Trial notes on a three-helix minibinder for the translation inhibitor RaiA

The surface of RaiA that this binder covers is mixed: a greasy, partly aromatic patch formed by strands and helices, edged by loops that carry both acidic and basic residues. The target is ribosome-associated translation inhibitor RaiA from a Deltaproteobacteria bacterium, and the binder is a minibinder of 69 residues.

Target sequence: MKLSVTFRHLETDRAVKQYIQEKVKKLEKYMMNPKEGHVVLSVEKFLHSAEMTMVGDGMTYISEGKDRDLYTAIDQMVEKMDRQIREKREKGKRKNLSQRRKKAKPVE
Starting binder sequence: SIEEWIRREAKRYRREYERTGDPKYRSIAIQLKFFIGSARAEAVERGESLEEVLERRLPELEEYLKELQ

Computed backbone of the complex, before any changes:
């Protein structure tokens, strides 16, 4: 997956970028066709925000974490994204099973 | 300069993180760098020097650091 990290009006940091890359890599294993991910980091009066948009499997996922601690905000962002991906994957499995049942319609 | 002082503090906290493994120090170090970046963005927007903006914002930073004690 192609991942970009934007430090919005902030100085870039290699360790923070690496932390995000490692956490996001774990998300990829739950997607069949991950394409792109974009993370935006920002701060207002020491309240950090980490927002992620991820595109894959024909869907777009958005999550956000906020905290006084940057790494906590990143963890929240990743956890919320992980939940969304897993929930939509489970819905897809149920939909596919239902469609298989419908193709065998009785004729009268 | 205020920038140099903040960068020395960020390096000091980074070294404390490396020595102790305590993630609080890692968080403080990055927050200090972000403070400079935010001030630089304001300086560009307002047509001011970075040092002018840092001097204006310094009380804010000092208050923040006290809260972490």
């Amino acid at each position: 997956m192609k991942l970009s990290v934007t430090f919005r009006h902030l100085e870039t940091d290699r360790a923070v970028k690496q932390y995000i890359q490692e956490k996001v890599k774990k998300l990829e294993k739950y997607m069949m066709n991950p394409k792109e991910g974009h993370v935006v980091l920002s701060v207002e009066k020491f309240l950090h925000s980490a927002e992620m948009t991820m595109v894959g499997d024909g869907m777009t996922y958005i999550s956000e974490g906020k905290d006084r601690d940057l790494y906590t905000a990143i963890d929240q962002m990743v956890e919320k994204m992980d939940r969304q991906i897993r929930e939509k994957r489970e819905k897809g499995k149920r939909k596919n099973l239902s469609q298989r049942r419908k193709k065998a319609k009785p004729v009268e | 300069s205020i920038e140099e002082w903040i960068r020395r503090e960020a390096k000091r906290y980074r070294r404390e993180y490396e020595r102790t493994g305590d993630p609080k120090y890692r968080s403080i170090a990055i927050q200090l760098k972000f403070f400079i970046g935010s001030a630089r963005a304001e300086a560009v927007e307002r047509g001011e020097s970075l040092e002018e903006v840092l001097e204006r914002r310094l009380p804010e930073l000092e208050e923040y650091l006290k809260e972490l004690q």

On the target, F7, V43, E44 and H48 lie in strands, and V16, Y19, L70 and Y71 in helices. The loops supply H9, L10, E11, T12, D13, K45, F46, R68 and D69. The starting binder lays helix 2 across the middle of this surface. Its F34 packs against F7, L10, H48 and L70 of the target, and its I30 against D13, V16 and L70. Helix 1 contributes R7, which pairs with target E11, and helix 3 covers target F46 and R68.

All the structures are modelled, and effects on binding are judged in silico from how a model scores the interface; nothing here is measured. Each trial starts from the reference, the best design so far.

1. Trial 1 combines A41T + Y64W + E67K. It ranks worse than the reference, which stays unchanged. In helix 2, T41 still packs on target H9, as A41 does. In helix 3, W64 keeps the contact of Y64 with target F46. The clear loss is at position 67, where glutamate forms a salt bridge with target R68 and lysine holds no steady contact. Like charges facing each other probably contribute, though the three substitutions are not separated.

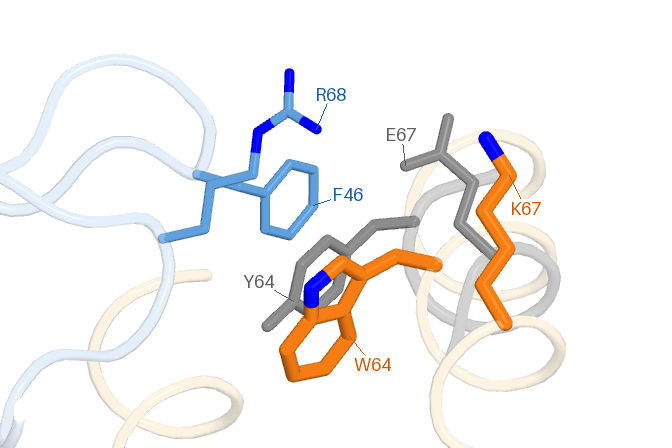
Close-up of Y64W and E67K near target residues F46 and R68, with the old side chains in gray, the new ones in orange and the target in blue. Each close-up shows one of several predicted models, with close polar atoms joined by dashes; the discussion ignores those that don't recur across predictions.

2. Trial 2 makes one substitution, R14N, in helix 1. Predicted binding is weaker, and R14 stays. The arginine only grazes target D13 and A15, and the asparagine makes no steady contact at all. A likely reason is the loss of a positive charge close to the acidic D13.

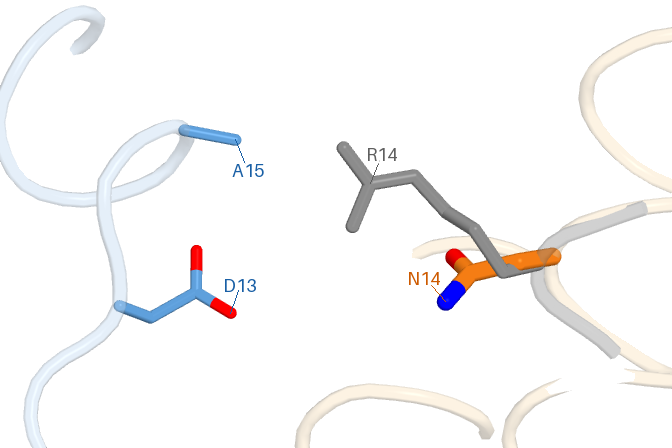
Close-up of R14N near target residues D13 and A15.

3. Trial 3 joins F34L + G37S in helix 2 with E67Y in helix 3. The set is predicted to be strongly deleterious, and none of it is kept. In the reference, F34 sits among target F7, L10, H48 and L70, G37 lightly touches the H9 to E11 loop, and E67 pairs with R68. The model does not settle on a reliable placement for the variant, so its new contacts cannot be read. Losing an aromatic ring from the greasy patch may matter, but the blame cannot be divided.

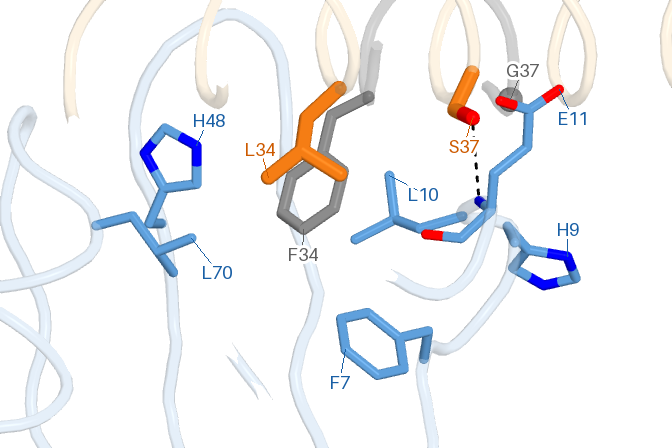
Close-up of F34L and G37S near target residues F7, H9, L10, E11, H48 and L70.

4. Trial 4 tests R26F + A41H + E60D. The variant scores below the reference and is set aside. This happens despite added contacts: F26 packs on target A15, V16 and Y71 where R26 packs on Y71 alone, H41 adds a hydrogen bond to H9, and D60 forms a salt bridge with K45 while packing on F46. The contacts therefore do not explain the result. One possibility is that the positive charge of R26 is worth more beside the tyrosine ring than extra greasy contact.

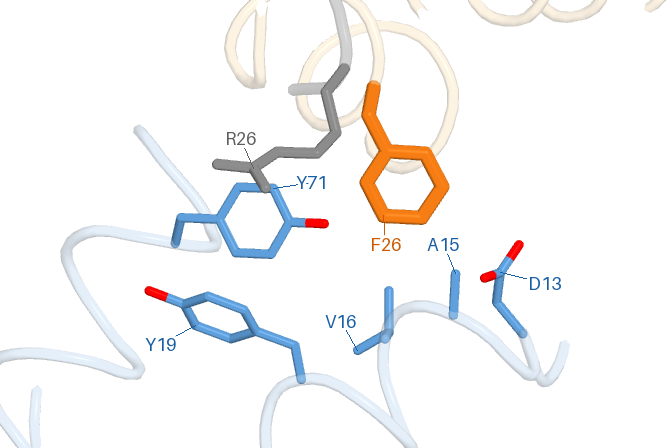
Close-up of R26F near target residues D13, A15, V16, Y19 and Y71.

5. Trial 5 brings together R7Q + R26L + E67F. It ranks worse, and the reference carries on as before. All three substitutions remove a charge: R7 pairs with target E11, E67 pairs with target R68, and R26 lies against Y71. The variant's pose is too uncertain to show what replaces these contacts. Lost charge pairing is a reasonable inference, but no single position can be singled out.

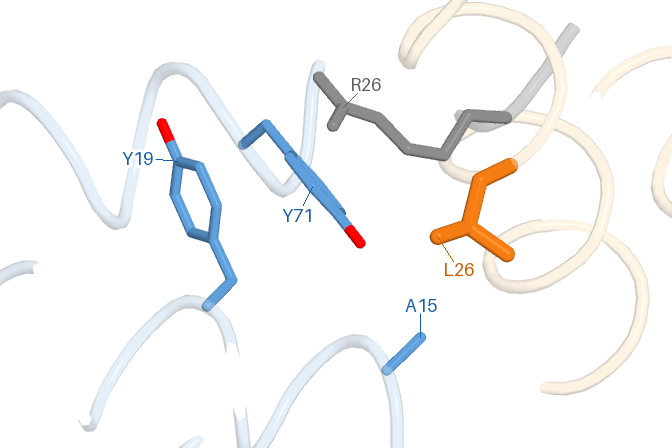
Close-up of R26L near target residues A15, Y19 and Y71.

6. Trial 6 changes three helix 3 residues at once, E60S + L61I + Y64H. The set is predicted to be about neutral, and it is not carried forward. S60 now packs on target F46, which E60 only grazes, while I61 loses most of the packing that L61 has there. H64 stays against F46 and adds a hydrogen bond to R68. Small gains and losses may be cancelling out.

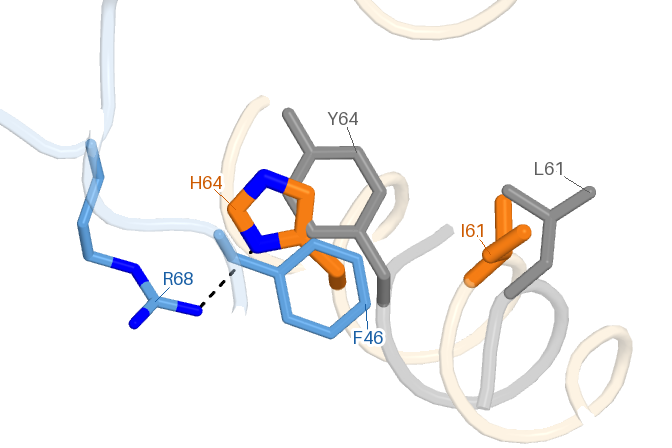
Close-up of Y64H and L61I near target residues F46 and R68.

7. Trial 7 places two arginines in helix 2 and shortens an acid in helix 3: I30R + Q31R + E60D. Predicted binding is weaker, and the reference stands. I30 packs on target D13, V16 and L70, while Q31 packs on H48 and its side chain hydrogen-bonds to the backbone of R68. No dependable pose is available for the variant. Placing a charge where I30 meets greasy residues is a plausible cost, though the trial does not isolate it.

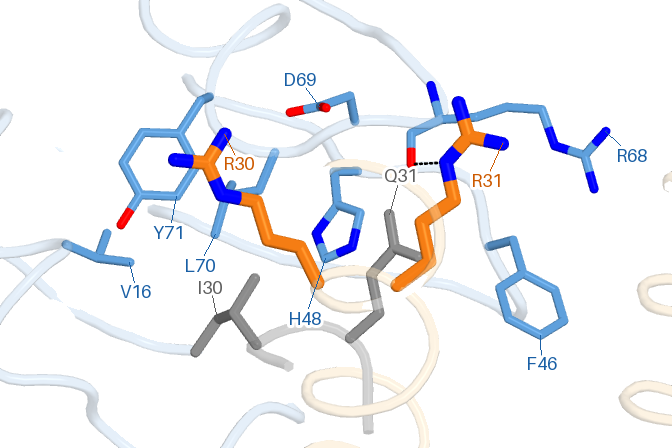
Close-up of Q31R and I30R near target residues V16, F46, H48, R68, D69, L70 and Y71.

8. Trial 8 is the single substitution Q31S in helix 2. It ranks better than the reference and becomes the new one. On its face this is surprising, since S31 only grazes target H48 and gives up the hydrogen bond to the backbone of R68. Elsewhere, K33 gains a salt bridge with target E11 alongside the one it has with D13. That extra charge pairing may account for part of the gain; the contacts at position 31 do not.

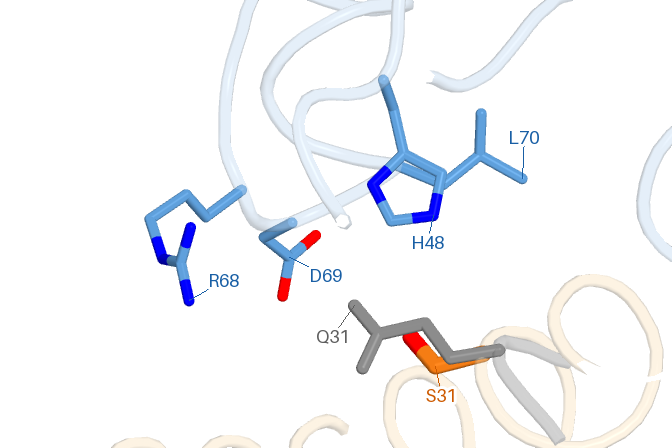
Close-up of Q31S near target residues H48, R68, D69 and L70.

9. Trial 9 combines Y17F in helix 1, I28K in helix 2 and Y64H in helix 3. The set is predicted to be beneficial, and all three substitutions enter the reference. Positions 17 and 28 have no steady target contact before or after. At position 64, both residues pack on target F46 and R68, but the tyrosine hydrogen-bonds to the backbone of R68 and the histidine to R68 itself. L68 also begins to pack on D69. Histidine suits a site that is both aromatic and polar, yet the gain belongs to the set, not to any one member.

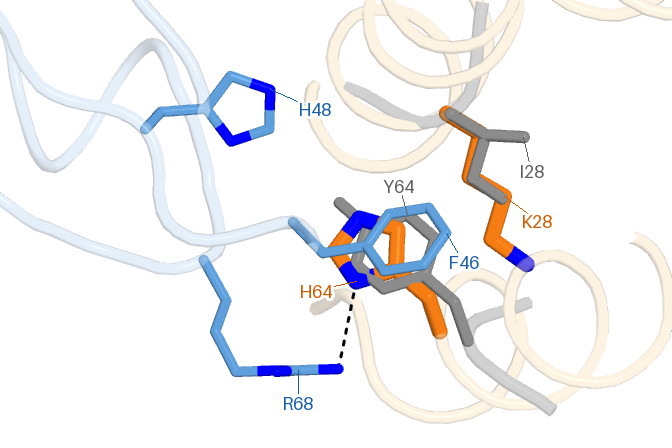
Close-up of Y64H and I28K near target residues F46, H48 and R68.

10. Trial 10 tries S38D + V44E in helix 2 with L68F in the loop at the binder's end. It scores above the reference, and all three substitutions are carried forward. S38 only brushes target H9, L10 and V43; D38 packs on V43, and its side chain hydrogen-bonds to the backbone of K45. Position 44 touches nothing steadily in either form, and F68 keeps the packing of L68 on D69. R26 now reaches Y19 as well as Y71, and I30 adds Y71. The new polar contact of D38 is the most direct candidate for the gain, though it is not tested alone.

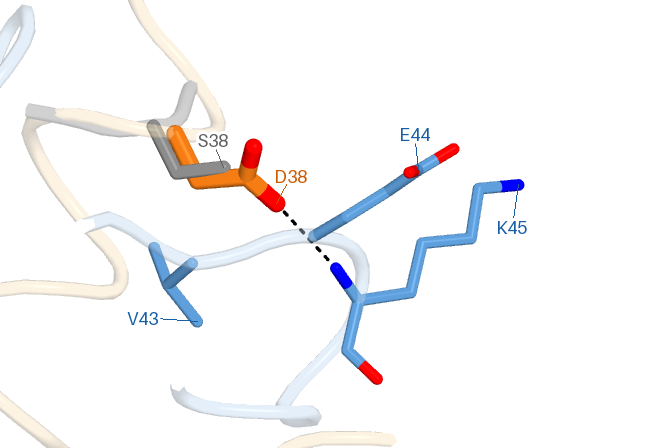
Close-up of S38D near target residues V43, E44 and K45.

11. Trial 11 sets Y25S + H64Y + E67K against the reference. It ranks far worse, and all three are dropped. Y64 keeps its packing on target F46 and R68 and regains a hydrogen bond to the backbone of R68. K67, however, loses both the packing and the salt bridge of E67 with R68, a poor match of like charges. R26 also loses Y19, and I30 loses Y71. Position 25 has no steady contact in either form, so its share is unknown.

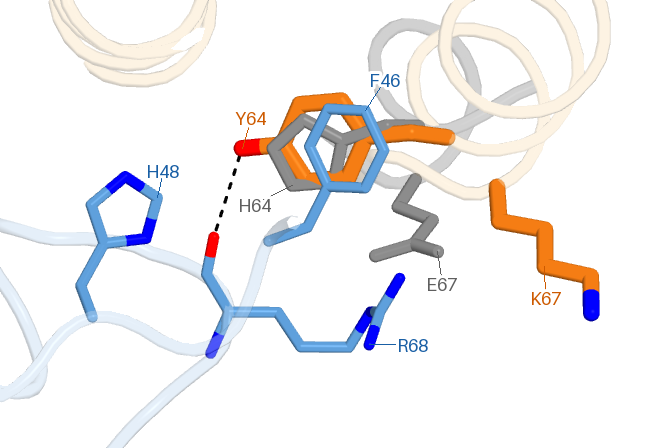
Close-up of H64Y and E67K near target residues F46, H48 and R68.

12. Trial 12 alters three helix 2 residues, R26I + S27H + F34Y. Predicted binding is much weaker, and the reference is kept. At stake are the packing of R26 on target Y19 and Y71, the hydrogen bond of S27 to D69, and the packing of F34 on F7, L10, H48 and L70. The variant has no trustworthy pose. A hydroxyl group added among greasy neighbors at position 34 could be costly, as could the lost charge at 26.

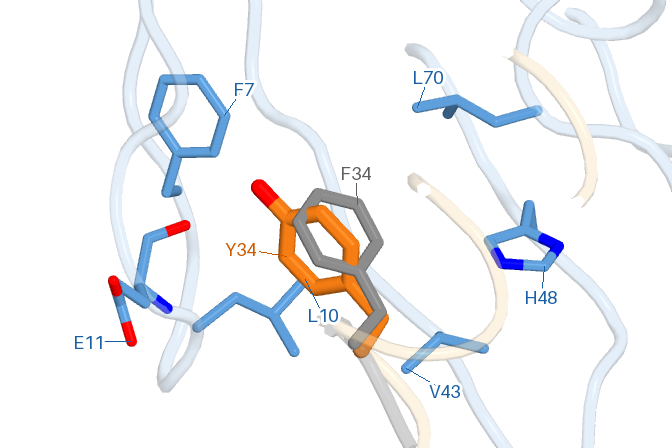
Close-up of F34Y, laid onto the earlier design's pose, near target residues F7, L10, E11, V43, H48 and L70.

13. Trial 13 isolates position 26 with R26H. The substitution is predicted to be strongly deleterious, and R26 remains. H26 still packs on target Y71 and even hydrogen-bonds to it, but contact with Y19 is gone. I30 loses L70 and Y71, and K33 loses its salt bridge with E11. Histidine is shorter than arginine and usually carries less positive charge, which probably makes it a poorer partner for the two tyrosines.

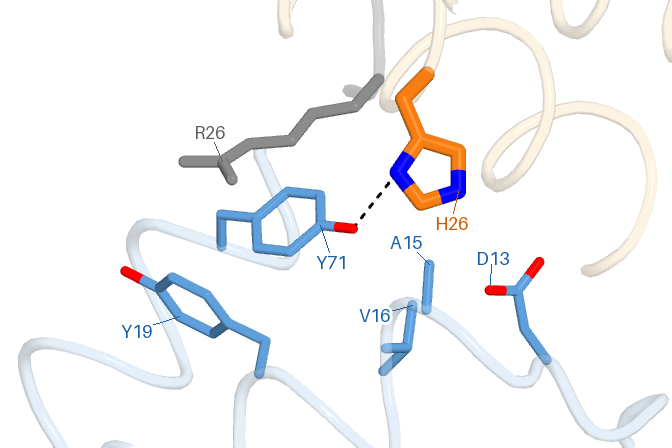
Close-up of R26H near target residues D13, A15, V16, Y19 and Y71.

14. Trial 14 isolates position 64 with H64F. It scores far below the reference, so H64 stays. F64 packs on target F46 but no longer on R68. A41 gains packing on H9, while R26 loses Y19, D38 loses its hydrogen bond to the backbone of K45, and E60 loses F46. The likely problem is that phenylalanine has no polar group to offer beside the charged R68.

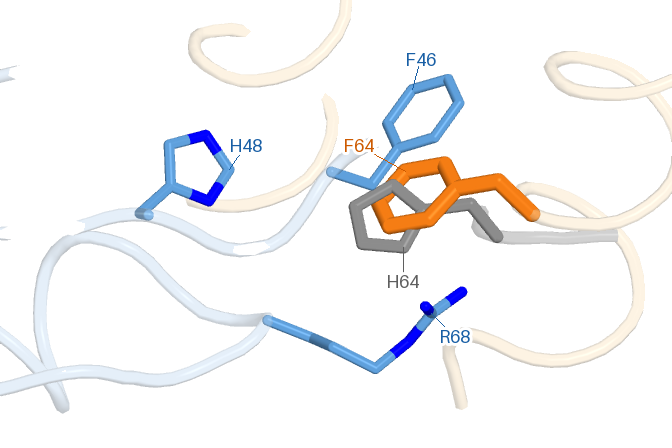
Close-up of H64F near target residues F46, H48 and R68.

15. Trial 15 joins R7K in helix 1 with I30W + D38Y in helix 2. The result ranks far worse, and nothing is adopted. W30 spreads over target F7, L10, D13, V16, H48 and L70 and hydrogen-bonds to H48, but F34 loses F7 and L70. K7 fails to keep the salt bridge with E11, Y38 trades the contacts of D38 for packing on K45, and K33 loses E11. The bulk of tryptophan may be displacing F34, although three changes are mixed here.

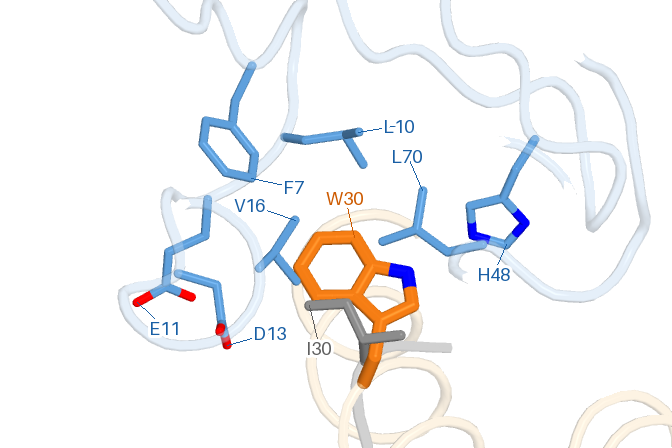
Close-up of I30W near target residues F7, L10, E11, D13, V16, H48 and L70.

16. Trial 16 makes F34Q + E67D + F68N. Predicted binding falls sharply, and the reference is unchanged. F34 fills the greasy patch, E67 packs on and pairs with target R68, and F68 packs on D69; the model gives no reliable view of what the replacements do. A polar glutamine among F7, L10 and L70 is a likely liability, but the other two changes may share the blame.

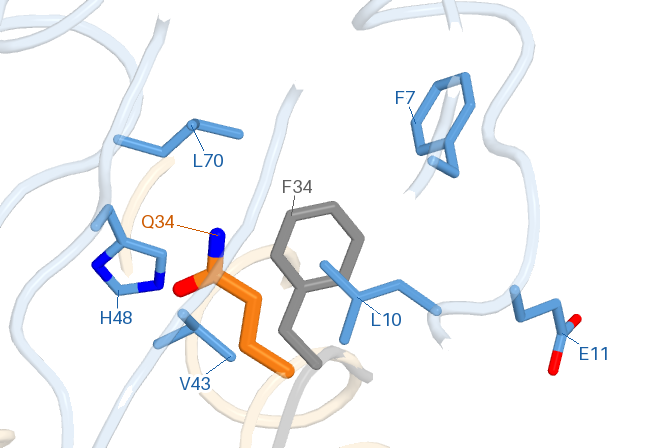
Close-up of F34Q, laid onto the earlier design's pose, near target residues F7, L10, E11, V43, H48 and L70.

17. Trial 17 combines R14Q + S27A + K33R. The set is predicted to be strongly deleterious, and the reference keeps its original residues. R33 retains the salt bridges with target E11 and D13 and the hydrogen bond to the backbone of T12, losing only its packing on E11. Q14 loses the light touch on D13, and A27 packs on D69 but cannot hydrogen-bond to it through its side chain. R26, I30 and E60 also lose contacts with Y19, Y71 and F46. Lost polar and charged contacts fit the drop, without showing which substitution drives it.

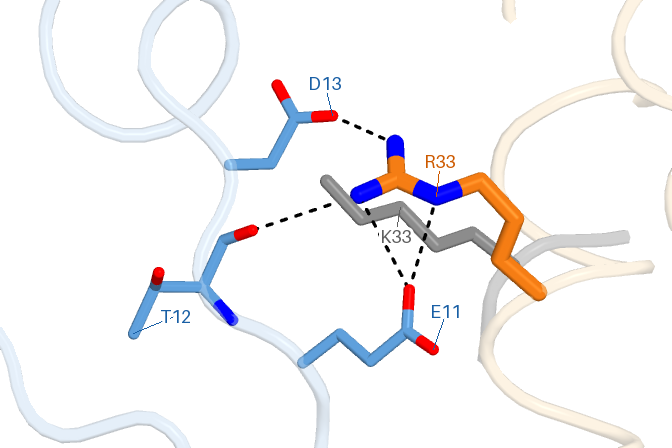
Close-up of K33R near target residues E11, T12 and D13.

The best design is therefore the reference set in trial 10. It carries Y17F, I28K, Q31S, S38D, V44E, Y64H and L68F, and it ranks far better than the starting design.

Final binder sequence: SIEEWIRREAKRYRREFERTGDPKYRSKAISLKFFIGDARAEAEERGESLEEVLERRLPELEEHLKEFQ

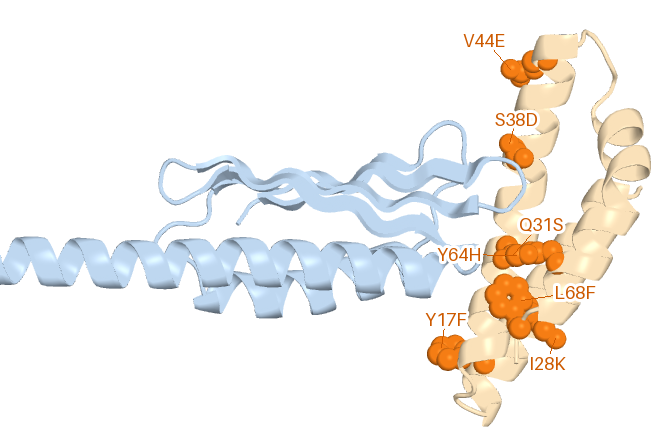
The whole final complex, with the target in pale blue, the binder in pale orange and the side chains that differ from the start as orange spheres.

What this target wants from a binder, as far as the predictions go, is a greasy center with well-matched charges around it. At the center, they favor phenylalanine at position 34, against target F7, L10, H48 and L70. Leucine, tyrosine and glutamine all appear there in sets that fall far behind, though never alone. Isoleucine at 30 is also favored; arginine and tryptophan both sit in losing sets.

Around that center, the predictions favor arginine at 26 beside target Y19 and Y71. Histidine alone is much worse, and phenylalanine, leucine and isoleucine all occur in losing sets. Acidic E11 and D13 call for positive partners, R7 and K33, with R14 nearby; replacing R14 with asparagine alone is harmful. Basic R68 suits glutamate at 67, and every set that changes it loses, including two that install lysine.

At position 64, histidine is favored over phenylalanine, which fails alone; tryptophan and a return to tyrosine fail only in company. Serine at 31 is the one gain pinned to a single substitution. Aspartate at 38 is promising for its contact with the K45 backbone, but its benefit is not separated from that of its companions. Serine at 27, which hydrogen-bonds to D69, also seems worth keeping.

The things to avoid are polar or oversized side chains in the greasy center, positive charge facing R68, and the loss of positive charge near E11, D13 and the two tyrosines. More contacts do not guarantee a better prediction, as the R26F and I30W sets show.